The target is the FMN-binding protein of Treponema pedis, with this sequence: MKKLFFLFIAMFFVSCLGKNGEASVSGIFEGIGKGLLGDIRVRVEIENNKIKTIDVVEYSDTPGYSDTVFDYLPDKIIDAGSVDVDIISGATVTSRAFLEAVKDALKKAGLP

The starting antibody Fv has this sequence: VH: EVQLQQSGAELVKPGASVKLSCKASGYTFTEASIHWVKQRPGRGLEWIGRIDPEDGITKYNEKFKSKATLTVDKPSSTAYMQLSSLTSEDSAVYYCARHDLEKDRSMAYWGQGTTLTVSS VL: QAVVTQESALTTSPGETVTLTCRSSTGAVTPVHGGNWVQEKPDHLFTGLIGGTTIRIPGVPARFSGSLIGNKAALTITGAQTEDEAIYFCALRYNGVRVFGGGTKLTVL

Computed backbone of the complex, before any changes:
Amino acid sequence: MKKLFFLFIAMFFVSCLGKNGEASVSGIFEGIGKGLLGDIRVRVEIENNKIKTIDVVEYSDTPGYSDTVFDYLPDKIIDAGSVDVDIISGATVTSRAFLEAVKDALKKAGLP
Amino acid sequence: EVQLQQSGAELVKPGASVKLSCKASGYTFTEASIHWVKQRPGRGLEWIGRIDPEDGITKYNEKFKSKATLTVDKPSSTAYMQLSSLTSEDSAVYYCARHDLEKDRSMAYWGQGTTLTVSS
Amino acid sequence: QAVVTQESALTTSPGETVTLTCRSSTGAVTPVHGGNWVQEKPDHLFTGLIGGTTIRIPGVPARFSGSLIGNKAALTITGAQTEDEAIYFCALRYNGVRVFGGGTKLTVL
């Protein structure tokens, strides 16, 4: 009995017409970051090398300390186009675990 | 003491626009974001969106994305919500609420509300 | 869009423990959803009670606590007082968007 894995289709576009010849990545990638008491798992949607959405799909660390991280860090990263964003003090451990999860997803996509 | 002072009641005609204000005091304006909430009798609370005063980055409830525009003016420590193309469905009390970014306290402190009446 | 459901009304007495619940139409409420709580008293007086799932807002009496119970967010008032008579709203987070429940009218007799 084989379980059909619904892989979210990672569509990779190769742009042979680009000035620098960069390949374009599209798809949905999951990443995991280590929190203090548990993990944070995210799902990152990428379209043509751009982060479109970041959803937190699992969080098993300390409850109630994550409103700022889950409300604002996704939008900061999407706006900046990078995980190199300012961490909000007071949520440092959760911020770092969240950023680690997003970095992990980007690494799986072959992005910086 | 944290205070959010909202602008006074508005009576406007359908099709107009209105800009509601929320003046913050008692804290450093860029250390907290501002949420906006709509209340109609019998319909509870609807979350409209939020804005981060530091960089102006916003998030909207999709239902309000074409209705509301959130902005801030850092020098005056004031958040604004503009509501466009007003209809009777926009008649409500509108609140701003403070989310303390550093203390991770969502919607901890609320303004007194602004009553908007859209009437022909 | 997700629907957040609360008891429409509850009645308690001074000194009793009462628990208000907050249910998601999408399934179990988890820490990802938060479980924020706010209180509305007469003349549109709103006060935040619980941030995240369990973080009591400074100045909120210790009798208020937030938790996850039986796949729902919960607000527990341990030793209810007559001034706790109010409407209580919960809010759950879905991909950065807040959805409020319909509110629970708590009567303290």
């Amino acid at each position: 009995m084989k379980k059909l894995f619904f892989l979210f289709i990672a569509m990779f576009f190769v742009s042979c017409l680009g000035k620098n010849g960069e390949a374009s990545v599209s798809g949905i990638f999951e990443g995991i970051g280590k929190g203090l008491l548990g993990d944070i798992r995210v799902r990152v949607e990428i379209e043509n090398n751009k982060i479109k959405t970041i959803d937190v799909v699992e969080y098993s660390d300390t409850p109630g300390y994550s409103d700022t991280v889950f409300d604002y860090l996704p939008d900061k990263i999407i706006d900046a186009g990078s995980v190199d964003v300012d961490i909000i003090s007071g949520a440092t451990v959760t911020s770092r675990a969240f950023l680690e999860a997003v970095k992990d997803a980007l690494k799986k996509a072959g992005l910086p | 003491e944290v205070q959010l002072q909202q602008s006074g009641a508005e009576l406007v005609k359908p099709g107009a626009s209105v800009k509601l204000s929320c003046k913050a005091s008692g804290y450093t304006f860029t250390e907290a974001s501002i949420h906006w909430v709509k209340q109609r009798p019998g319909r509870g609370l609807e979350w409209i969106g939020r804005i981060d005063p530091e960089d102006g980055i916003t998030k909207y409830n999709e239902k309000f994305k074409s209705k509301a525009t959130l902005t801030v003016d850092k020098p005056s420590s004031t958040a604004y919500m503009q509501l466009s193309s007003l209809t009777s469905e926009d008649s409500a009390v509108y609140y701003c609420a403070r989310h303390d970014l550093e203390k991770d306290r969502s919607m901890a402190y609320w303004g007194q509300g602004t009553t908007l009446t859209v009437s022909s | 869009q997700a629907v957040v459901t609360q008891e429409s009304a509850l009645t308690t007495s001074p000194g009793e423990t009462v628990t208000l619940t907050c249910r998601s139409s999408t399934g179990a409420v988890t820490p990802v959803h938060g479980g924020n709580w706010v209180q509305e008293k007469p003349d549109h007086l709103f006060t935040g009670l619980i941030g995240g799932t369990t973080i009591r807002i400074p100045g909120v009496p210790a009798r208020f606590s937030g938790s996850l119970i039986g796949n729902k967010a919960a607000l527990t008032i341990t030793g209810a007082q007559t001034e706790d008579e109010a409407i209580y709203f919960c809010a759950l987070r879905y991909n950065g968007v807040r959805v409020f429940g319909g509110g629970t009218k708590l009567t303290v007799l």

All structures and binding effects described here are predictions, and none has been measured.

The first candidate carries two mutations, E to I at position H:102 and G to Y at position L:51 (H: and L: mark the antibody's heavy and light chains, target residues have no prefix, and each chain is numbered sequentially). It ranks about level with the starting design, which remains the parent sequence. H:E102, in CDR-H3, hydrogen-bonds to S89 in a target loop, whereas isoleucine has no polar group to offer and only grazes it. The framework tyrosine L:Y51 settles against G64, so a small gain may offset a small loss.

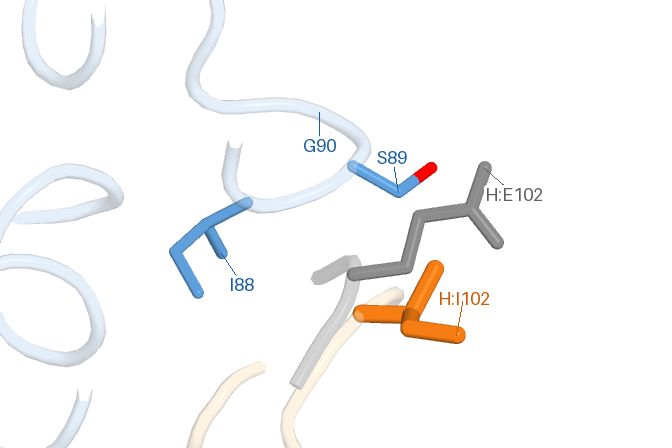
E to I at H:102 beside I88, S89 and G90, with the old side chain gray, the new one orange and target residues blue. These views use one predicted model apiece and draw its polar contacts as dashes; the discussion ignores those that don't recur across predictions.

The next candidate combines I to V at H:57, G to Y at L:51 and R to G at L:98. It ranks worse and is set aside. The binding pose shifts, with the valine still lying against K76 and D79 and the tyrosine scarcely reaching G64. The clearest loss is in CDR-L3, where L:R98 forms salt bridges with D67 and D71 and glycine makes no lasting contact. Taking a positive charge away from this acidic helix is the likeliest cause.

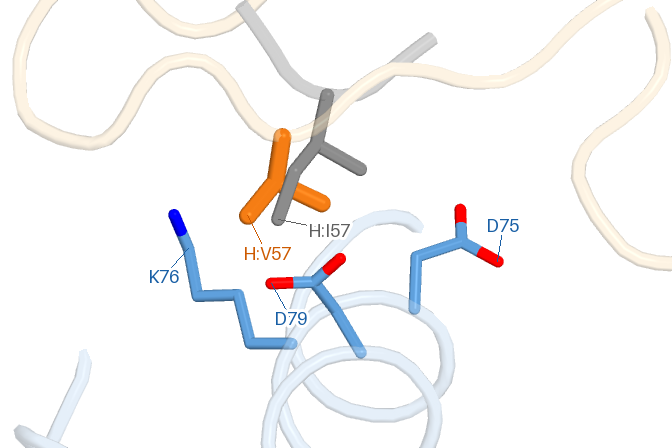
I to V at H:57, with D75, K76 and D79.

With N to S at L:36 and R to S at L:98, the modelled interface deteriorates sharply, and the parent sequence stays. L:N36 hydrogen-bonds to D67, and L:R98 pairs with both D67 and D71. Serine is polar, but it is short and uncharged, and at neither position does it hold on to the target. D67 thus appears to need partners that can reach its carboxylate.

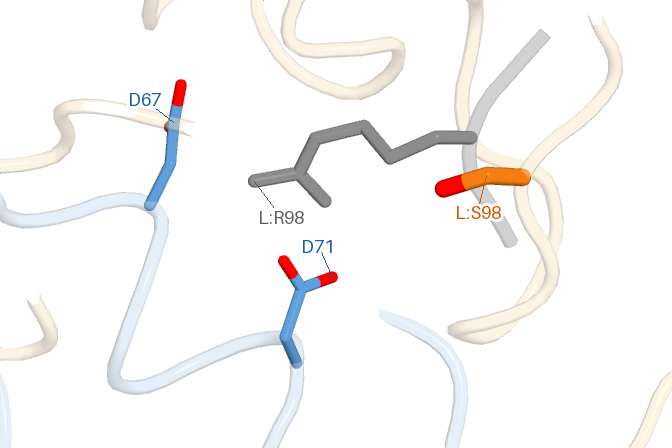
R to S at L:98, with D67 and D71.

Mutating R to Y at H:50 and D to Q at H:104 gives a candidate that ranks better and becomes the parent sequence. In CDR-H2, H:R50 binds the backbone of D71 and forms a salt bridge with D75. The tyrosine instead rests against Y72 and hydrogen-bonds to D75, while H:K59 supplies a salt bridge there. H:D104 hydrogen-bonds to the backbone from Y65 to T68, but in doing so holds its negative charge close to D67. The neutral glutamine makes no persistent contact in this model. Relief of repulsion may outweigh the lost hydrogen bonds, although the two mutations are not tested separately.

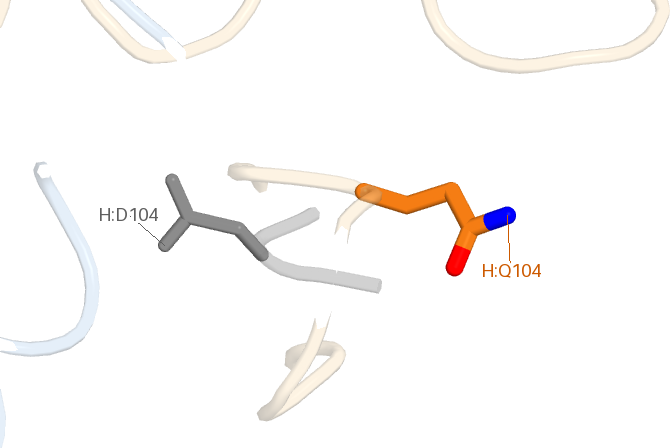
D to Q at H:104, with the old binder laid onto the new pose and no target residue near enough to draw.

A candidate with Y to F at H:50, G to D at L:34 and R to F at L:93 ranks far worse and is dropped. No reliable binding pose emerges, so only the old contacts can guide an explanation. H:F50 lacks the hydroxyl that binds D75, and L:F93 cannot replace the arginine's salt bridges to D67 and D71. The aspartate at L:34 also puts a negative charge at a position bordering D67. Each could make the antibody a poorer match for this acidic surface.

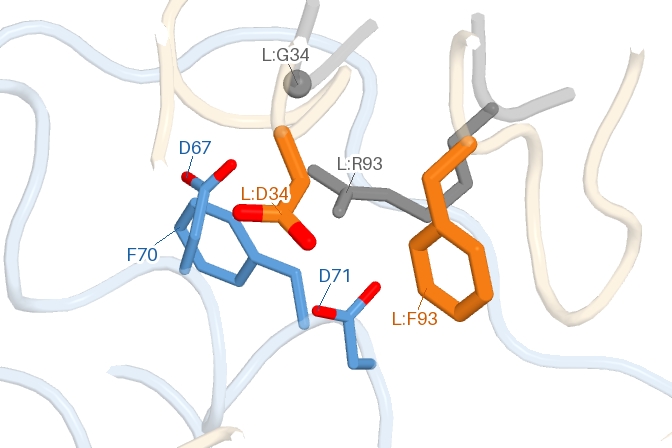
R to F at L:93 and G to D at L:34, laid onto the parent's pose near D67, F70 and D71.

Changing G to F at L:52 and R to G at L:93 also makes the modelled interface deteriorate severely, and neither mutation is kept. The new ring in CDR-L2 lies against P63, G64 and D67, but L:P31 loses its contact with P63 and L:I55 its contact with Y65. Glycine at L:93 gives up the salt bridges to D67 and D71 along with the packing against F70. Added bulk at the loop seems a poor exchange for that arginine.

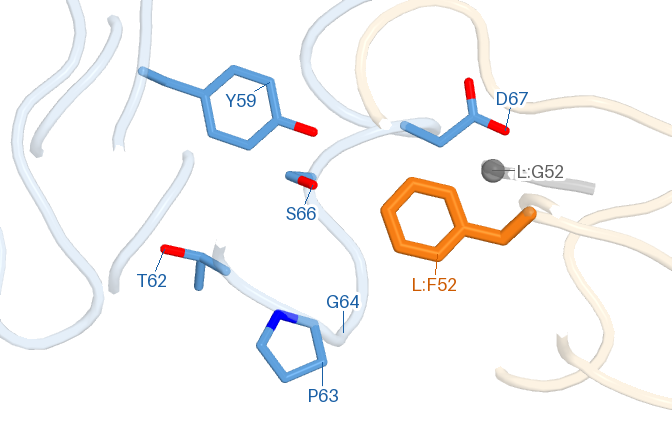
G to F at L:52, with Y59, T62, P63, G64, S66 and D67.

The mutations Y to F at H:50, I to L at H:57 and G to D at L:52 together rank far worse, leaving the parent sequence in place. The antibody sits differently on the target. H:F50 still meets Y72 but cannot hydrogen-bond to D75, and H:L57 touches Y72 rather than D75, K76 and D79. The salt bridge from H:D52 to K76 disappears, while L:D52 only brushes Y59 and Y65. CDR-H2 appears to lose its register along the helix.

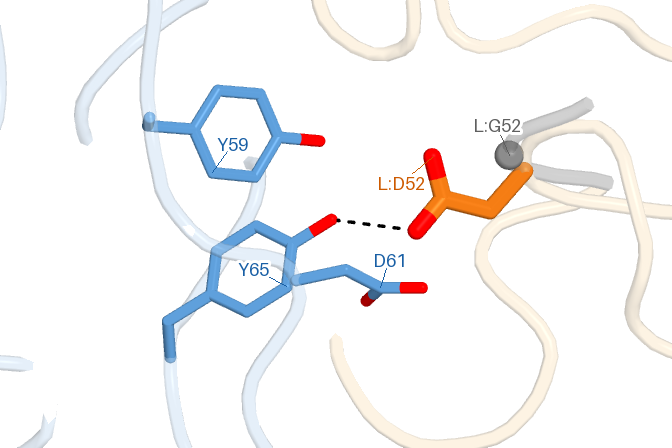
G to D at L:52, with the old binder laid onto the new pose near Y59, D61 and Y65.

Next come S to M at H:33, K to I at H:103 and R to F at H:105. The modelled interface is essentially unchanged in quality, and the parent sequence is retained. Methionine in CDR-H1 keeps the serine's packing against Y72 without its hydrogen bond, and H:I103 hardly meets T68. H:R105 binds the backbone of G64 and Y65 and lies along Y65, D67 and T68, all of which phenylalanine abandons. Either these contacts matter little, or new ones compensate, such as a backbone hydrogen bond from L:G52 to D67.

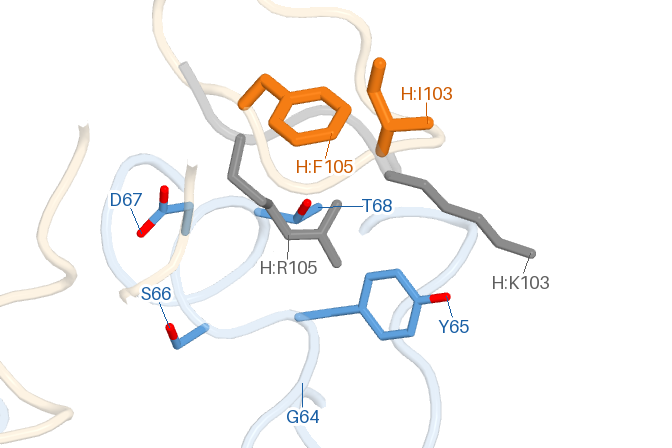
R to F at H:105 and K to I at H:103, with the target stretch from G64 to T68.

Introducing V to Y at L:32 and R to W at L:93 yields a candidate that ranks worse and is not adopted. L:V32, in CDR-L1, rests on V56, E58 and Y59 of a target strand. The tyrosine trades E58 for F70 and adds a backbone hydrogen bond to Y59. Tryptophan lies against D71 but has no charge to pair with it or with D67. The missing salt bridges probably count for more than the added aromatic surface.

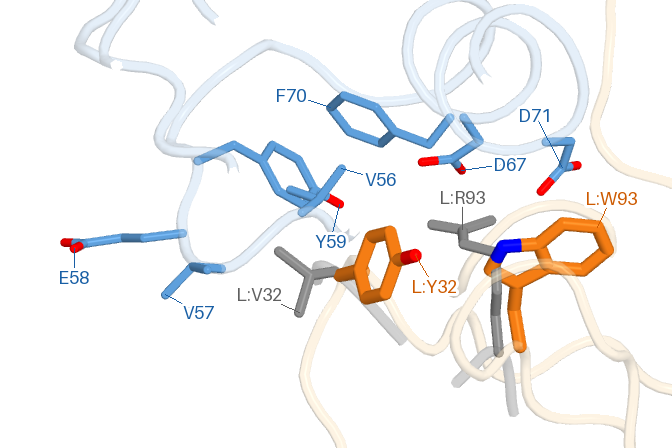
V to Y at L:32 and R to W at L:93, with V56 to Y59, D67, F70 and D71.

When Y to R at H:50 is paired with I to Y at L:55, the modelled interface deteriorates markedly, and the pair is discarded. The arginine regains its hydrogen bond to the D71 backbone and its salt bridge with D75, but leaves Y72. L:I55, in CDR-L2, fits against G64 and Y65, whereas the larger tyrosine keeps only G64, and L:P31 comes away from P63. A poorer fit at this loop may contribute, though the contacts hardly explain so large a drop.

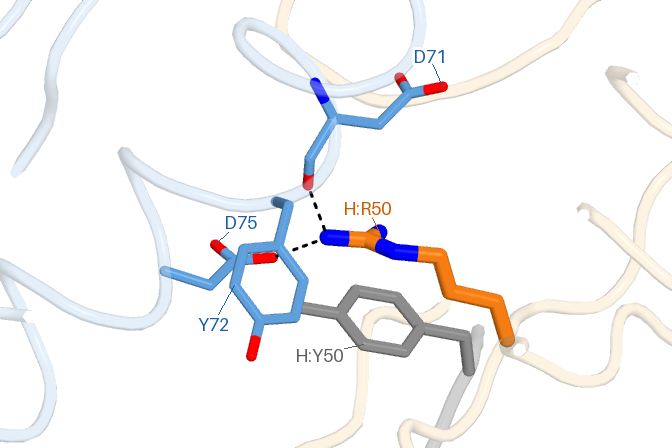
Y to R at H:50, with D71, Y72 and D75.

The following candidate has Y to P at H:50, R to T at H:105 and P to G at L:31. It ranks worse, so the parent sequence stands. Proline touches Y72 but offers D75 no hydrogen bond, threonine gives up the arginine's hold on the G64 and Y65 backbone, and glycine no longer covers P63. The pose moves, and H:D52 leaves K76 for Y72. With contacts lost in several loops, no single mutation can be blamed.

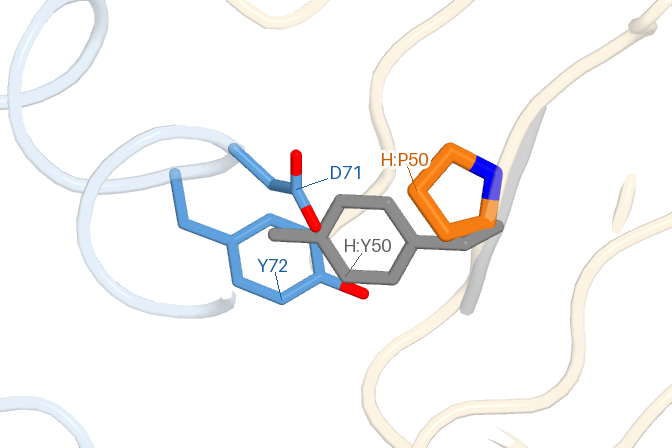
Y to P at H:50, with the old binder laid onto the new pose beside D71 and Y72.

Combining Y to R at H:50, R to Y at H:105 and I to N at L:55 likewise ranks worse, and nothing is carried forward. H:R50 is well engaged, contacting D71 and Y72 and pairing with D75. However, H:Y105 finds no stable partner, and the polar L:N55 only skims G64 where isoleucine packs against G64 and Y65. Since the earlier candidate lacking H:R105 holds its rank, suspicion falls more on L:55.

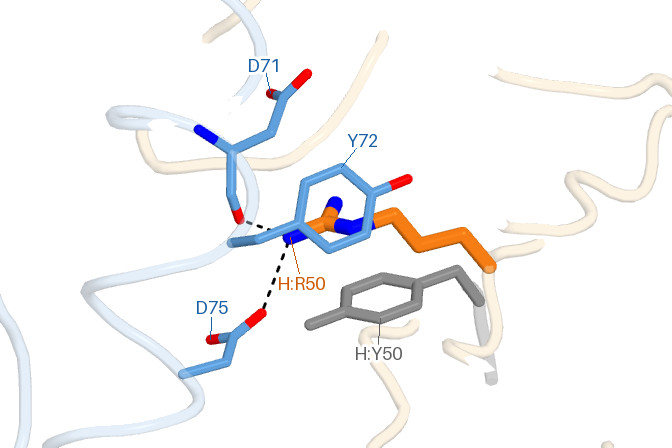
Y to R at H:50, shown against D71, Y72 and D75.

With S to Y at H:33, L to Y at H:101 and G to P at L:34, the ranking holds about steady and the parent sequence is kept. H:Y33 packs against Y72 without the serine's hydrogen bond. H:L101 touches Y72 and binds T68 through its backbone, while its replacement lies only loosely near T68, I88 and S89. Proline, like glycine, stays at the fringe of D67. These positions seem to tolerate larger residues, with no net benefit in this combination.

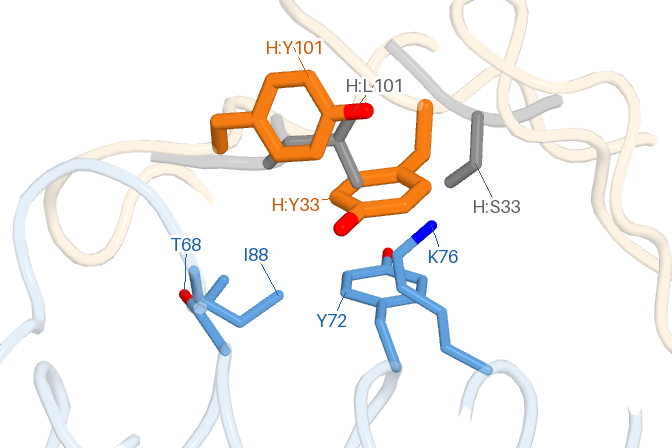
L to Y at H:101 and S to Y at H:33, with T68, Y72, K76 and I88.

The modelled interface deteriorates drastically with S to G at H:33, G to T at L:34 and I to L at L:55, and the candidate is rejected. Its pose is too uncertain for new contacts to be read. Glycine removes the side chain that meets Y72, threonine adds a branched group near D67, and leucine reshapes the surface facing G64 and Y65. Which of these matters remains unresolved.

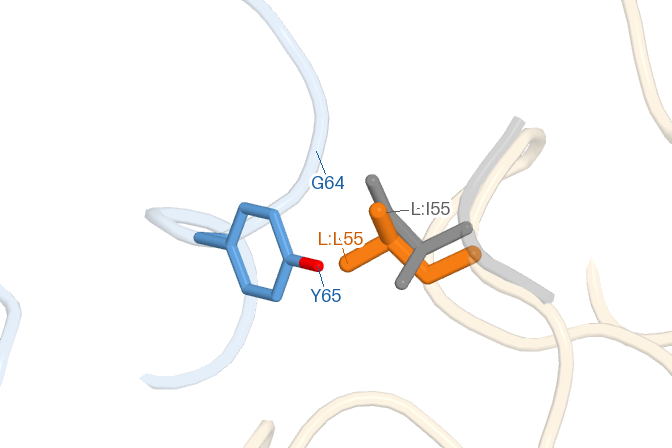
I to L at L:55, laid onto the parent's pose beside G64 and Y65.

Another candidate brings together S to A at H:33, P to V at L:31 and R to K at L:93. It ranks worse and does not replace the parent sequence. Alanine still touches Y72, and valine contacts Y59 instead of P63. Lysine preserves the salt bridge with D71 but loses D67 and F70. This suggests that charge alone is insufficient at L:93, where arginine's broad guanidinium group can span neighbouring carboxylates.

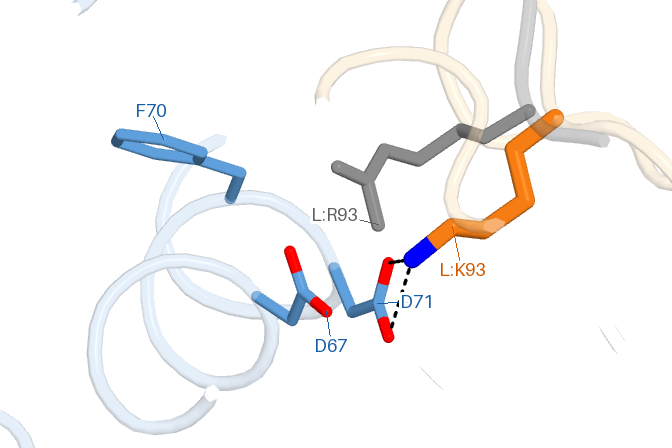
R to K at L:93, with D67, F70 and D71.

With S to L at H:33, Y to R at H:50 and T to I at L:54, the modelled interface improves, and this candidate becomes the parent sequence. H:R50 forms salt bridges with D71 as well as D75 and binds the D71 backbone. H:L33 leaves Y72 and only just reaches D71, while H:H99 moves from Y72 to T68 and D71. In CDR-L2, isoleucine packs against the nonpolar ring of P63, where threonine has no regular contact. The earlier returns to H:R50 rank worse but also alter L:I55, so the benefit probably depends on the arginine's accompanying residues.

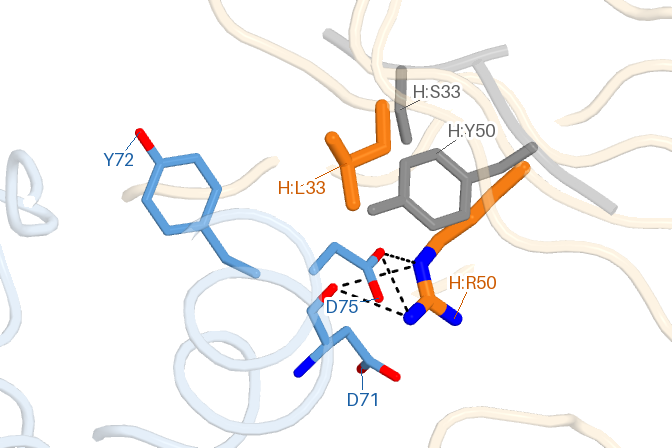
Y to R at H:50 and S to L at H:33, with D71, Y72 and D75.

Mutating D to A at H:52 and I to N at L:55 produces a candidate that ranks worse and is not kept. Alanine touches Y72 but cannot pair with K76 as the aspartate does. H:D55 also loses K76, and H:R50 loses its salt bridge with D71. Asparagine replaces packing against G64 with a hydrogen bond to its backbone, which apparently does not make up for the lost charge pairs.

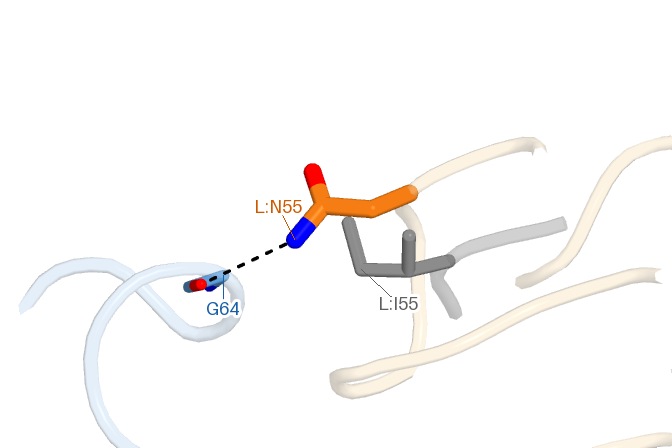
I to N at L:55, with G64.

The best design overall is therefore the current parent sequence. It differs from the start by S to L at H:33, D to Q at H:104 and T to I at L:54, with H:50 back to its original arginine. It ranks far better than the start, and its interface is predicted with confidence.

Its sequence is: VH: EVQLQQSGAELVKPGASVKLSCKASGYTFTEALIHWVKQRPGRGLEWIGRIDPEDGITKYNEKFKSKATLTVDKPSSTAYMQLSSLTSEDSAVYYCARHDLEKQRSMAYWGQGTTLTVSS VL: QAVVTQESALTTSPGETVTLTCRSSTGAVTPVHGGNWVQEKPDHLFTGLIGGTIIRIPGVPARFSGSLIGNKAALTITGAQTEDEAIYFCALRYNGVRVFGGGTKLTVL

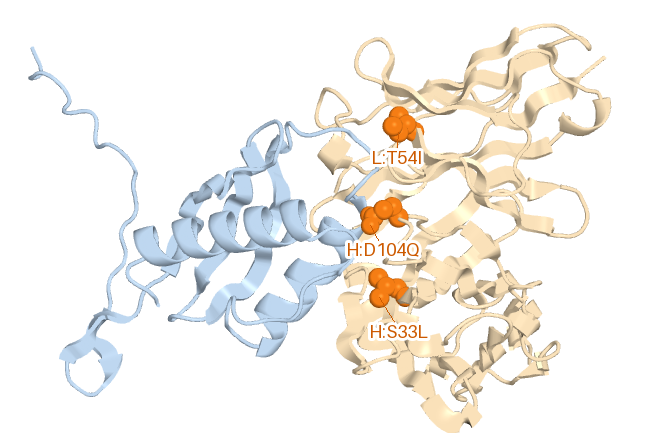
The final complex, with the target pale blue, the binder pale orange and side chains that differ from the start as orange spheres.

The predictions favor a binder that matches the charges along the target's helix. D67, D71 and D75 are met by arginines at L:93, L:98 and H:50, although tyrosine can also serve at H:50, while K76 is met by aspartates at H:52 and H:55. Neutral glutamine suits H:104, where in the final model it hydrogen-bonds to the backbone of D67 and T68 without an opposing like charge. Around this polar core, the models favor aliphatic side chains: H:I57 and H:L101 on the helix, L:V32 on the strand, and L:P31, L:I54 and L:I55 at P63 and G64. H:33 accepts several larger residues.

The predictions argue against replacing L:R93, even with lysine, or L:R98 and L:I55, and against a side chain at H:50 that cannot hydrogen-bond to D75. They also discourage acidic residues near D67. Because every candidate changes several residues at once, these preferences are inferences from combinations rather than effects of single mutations.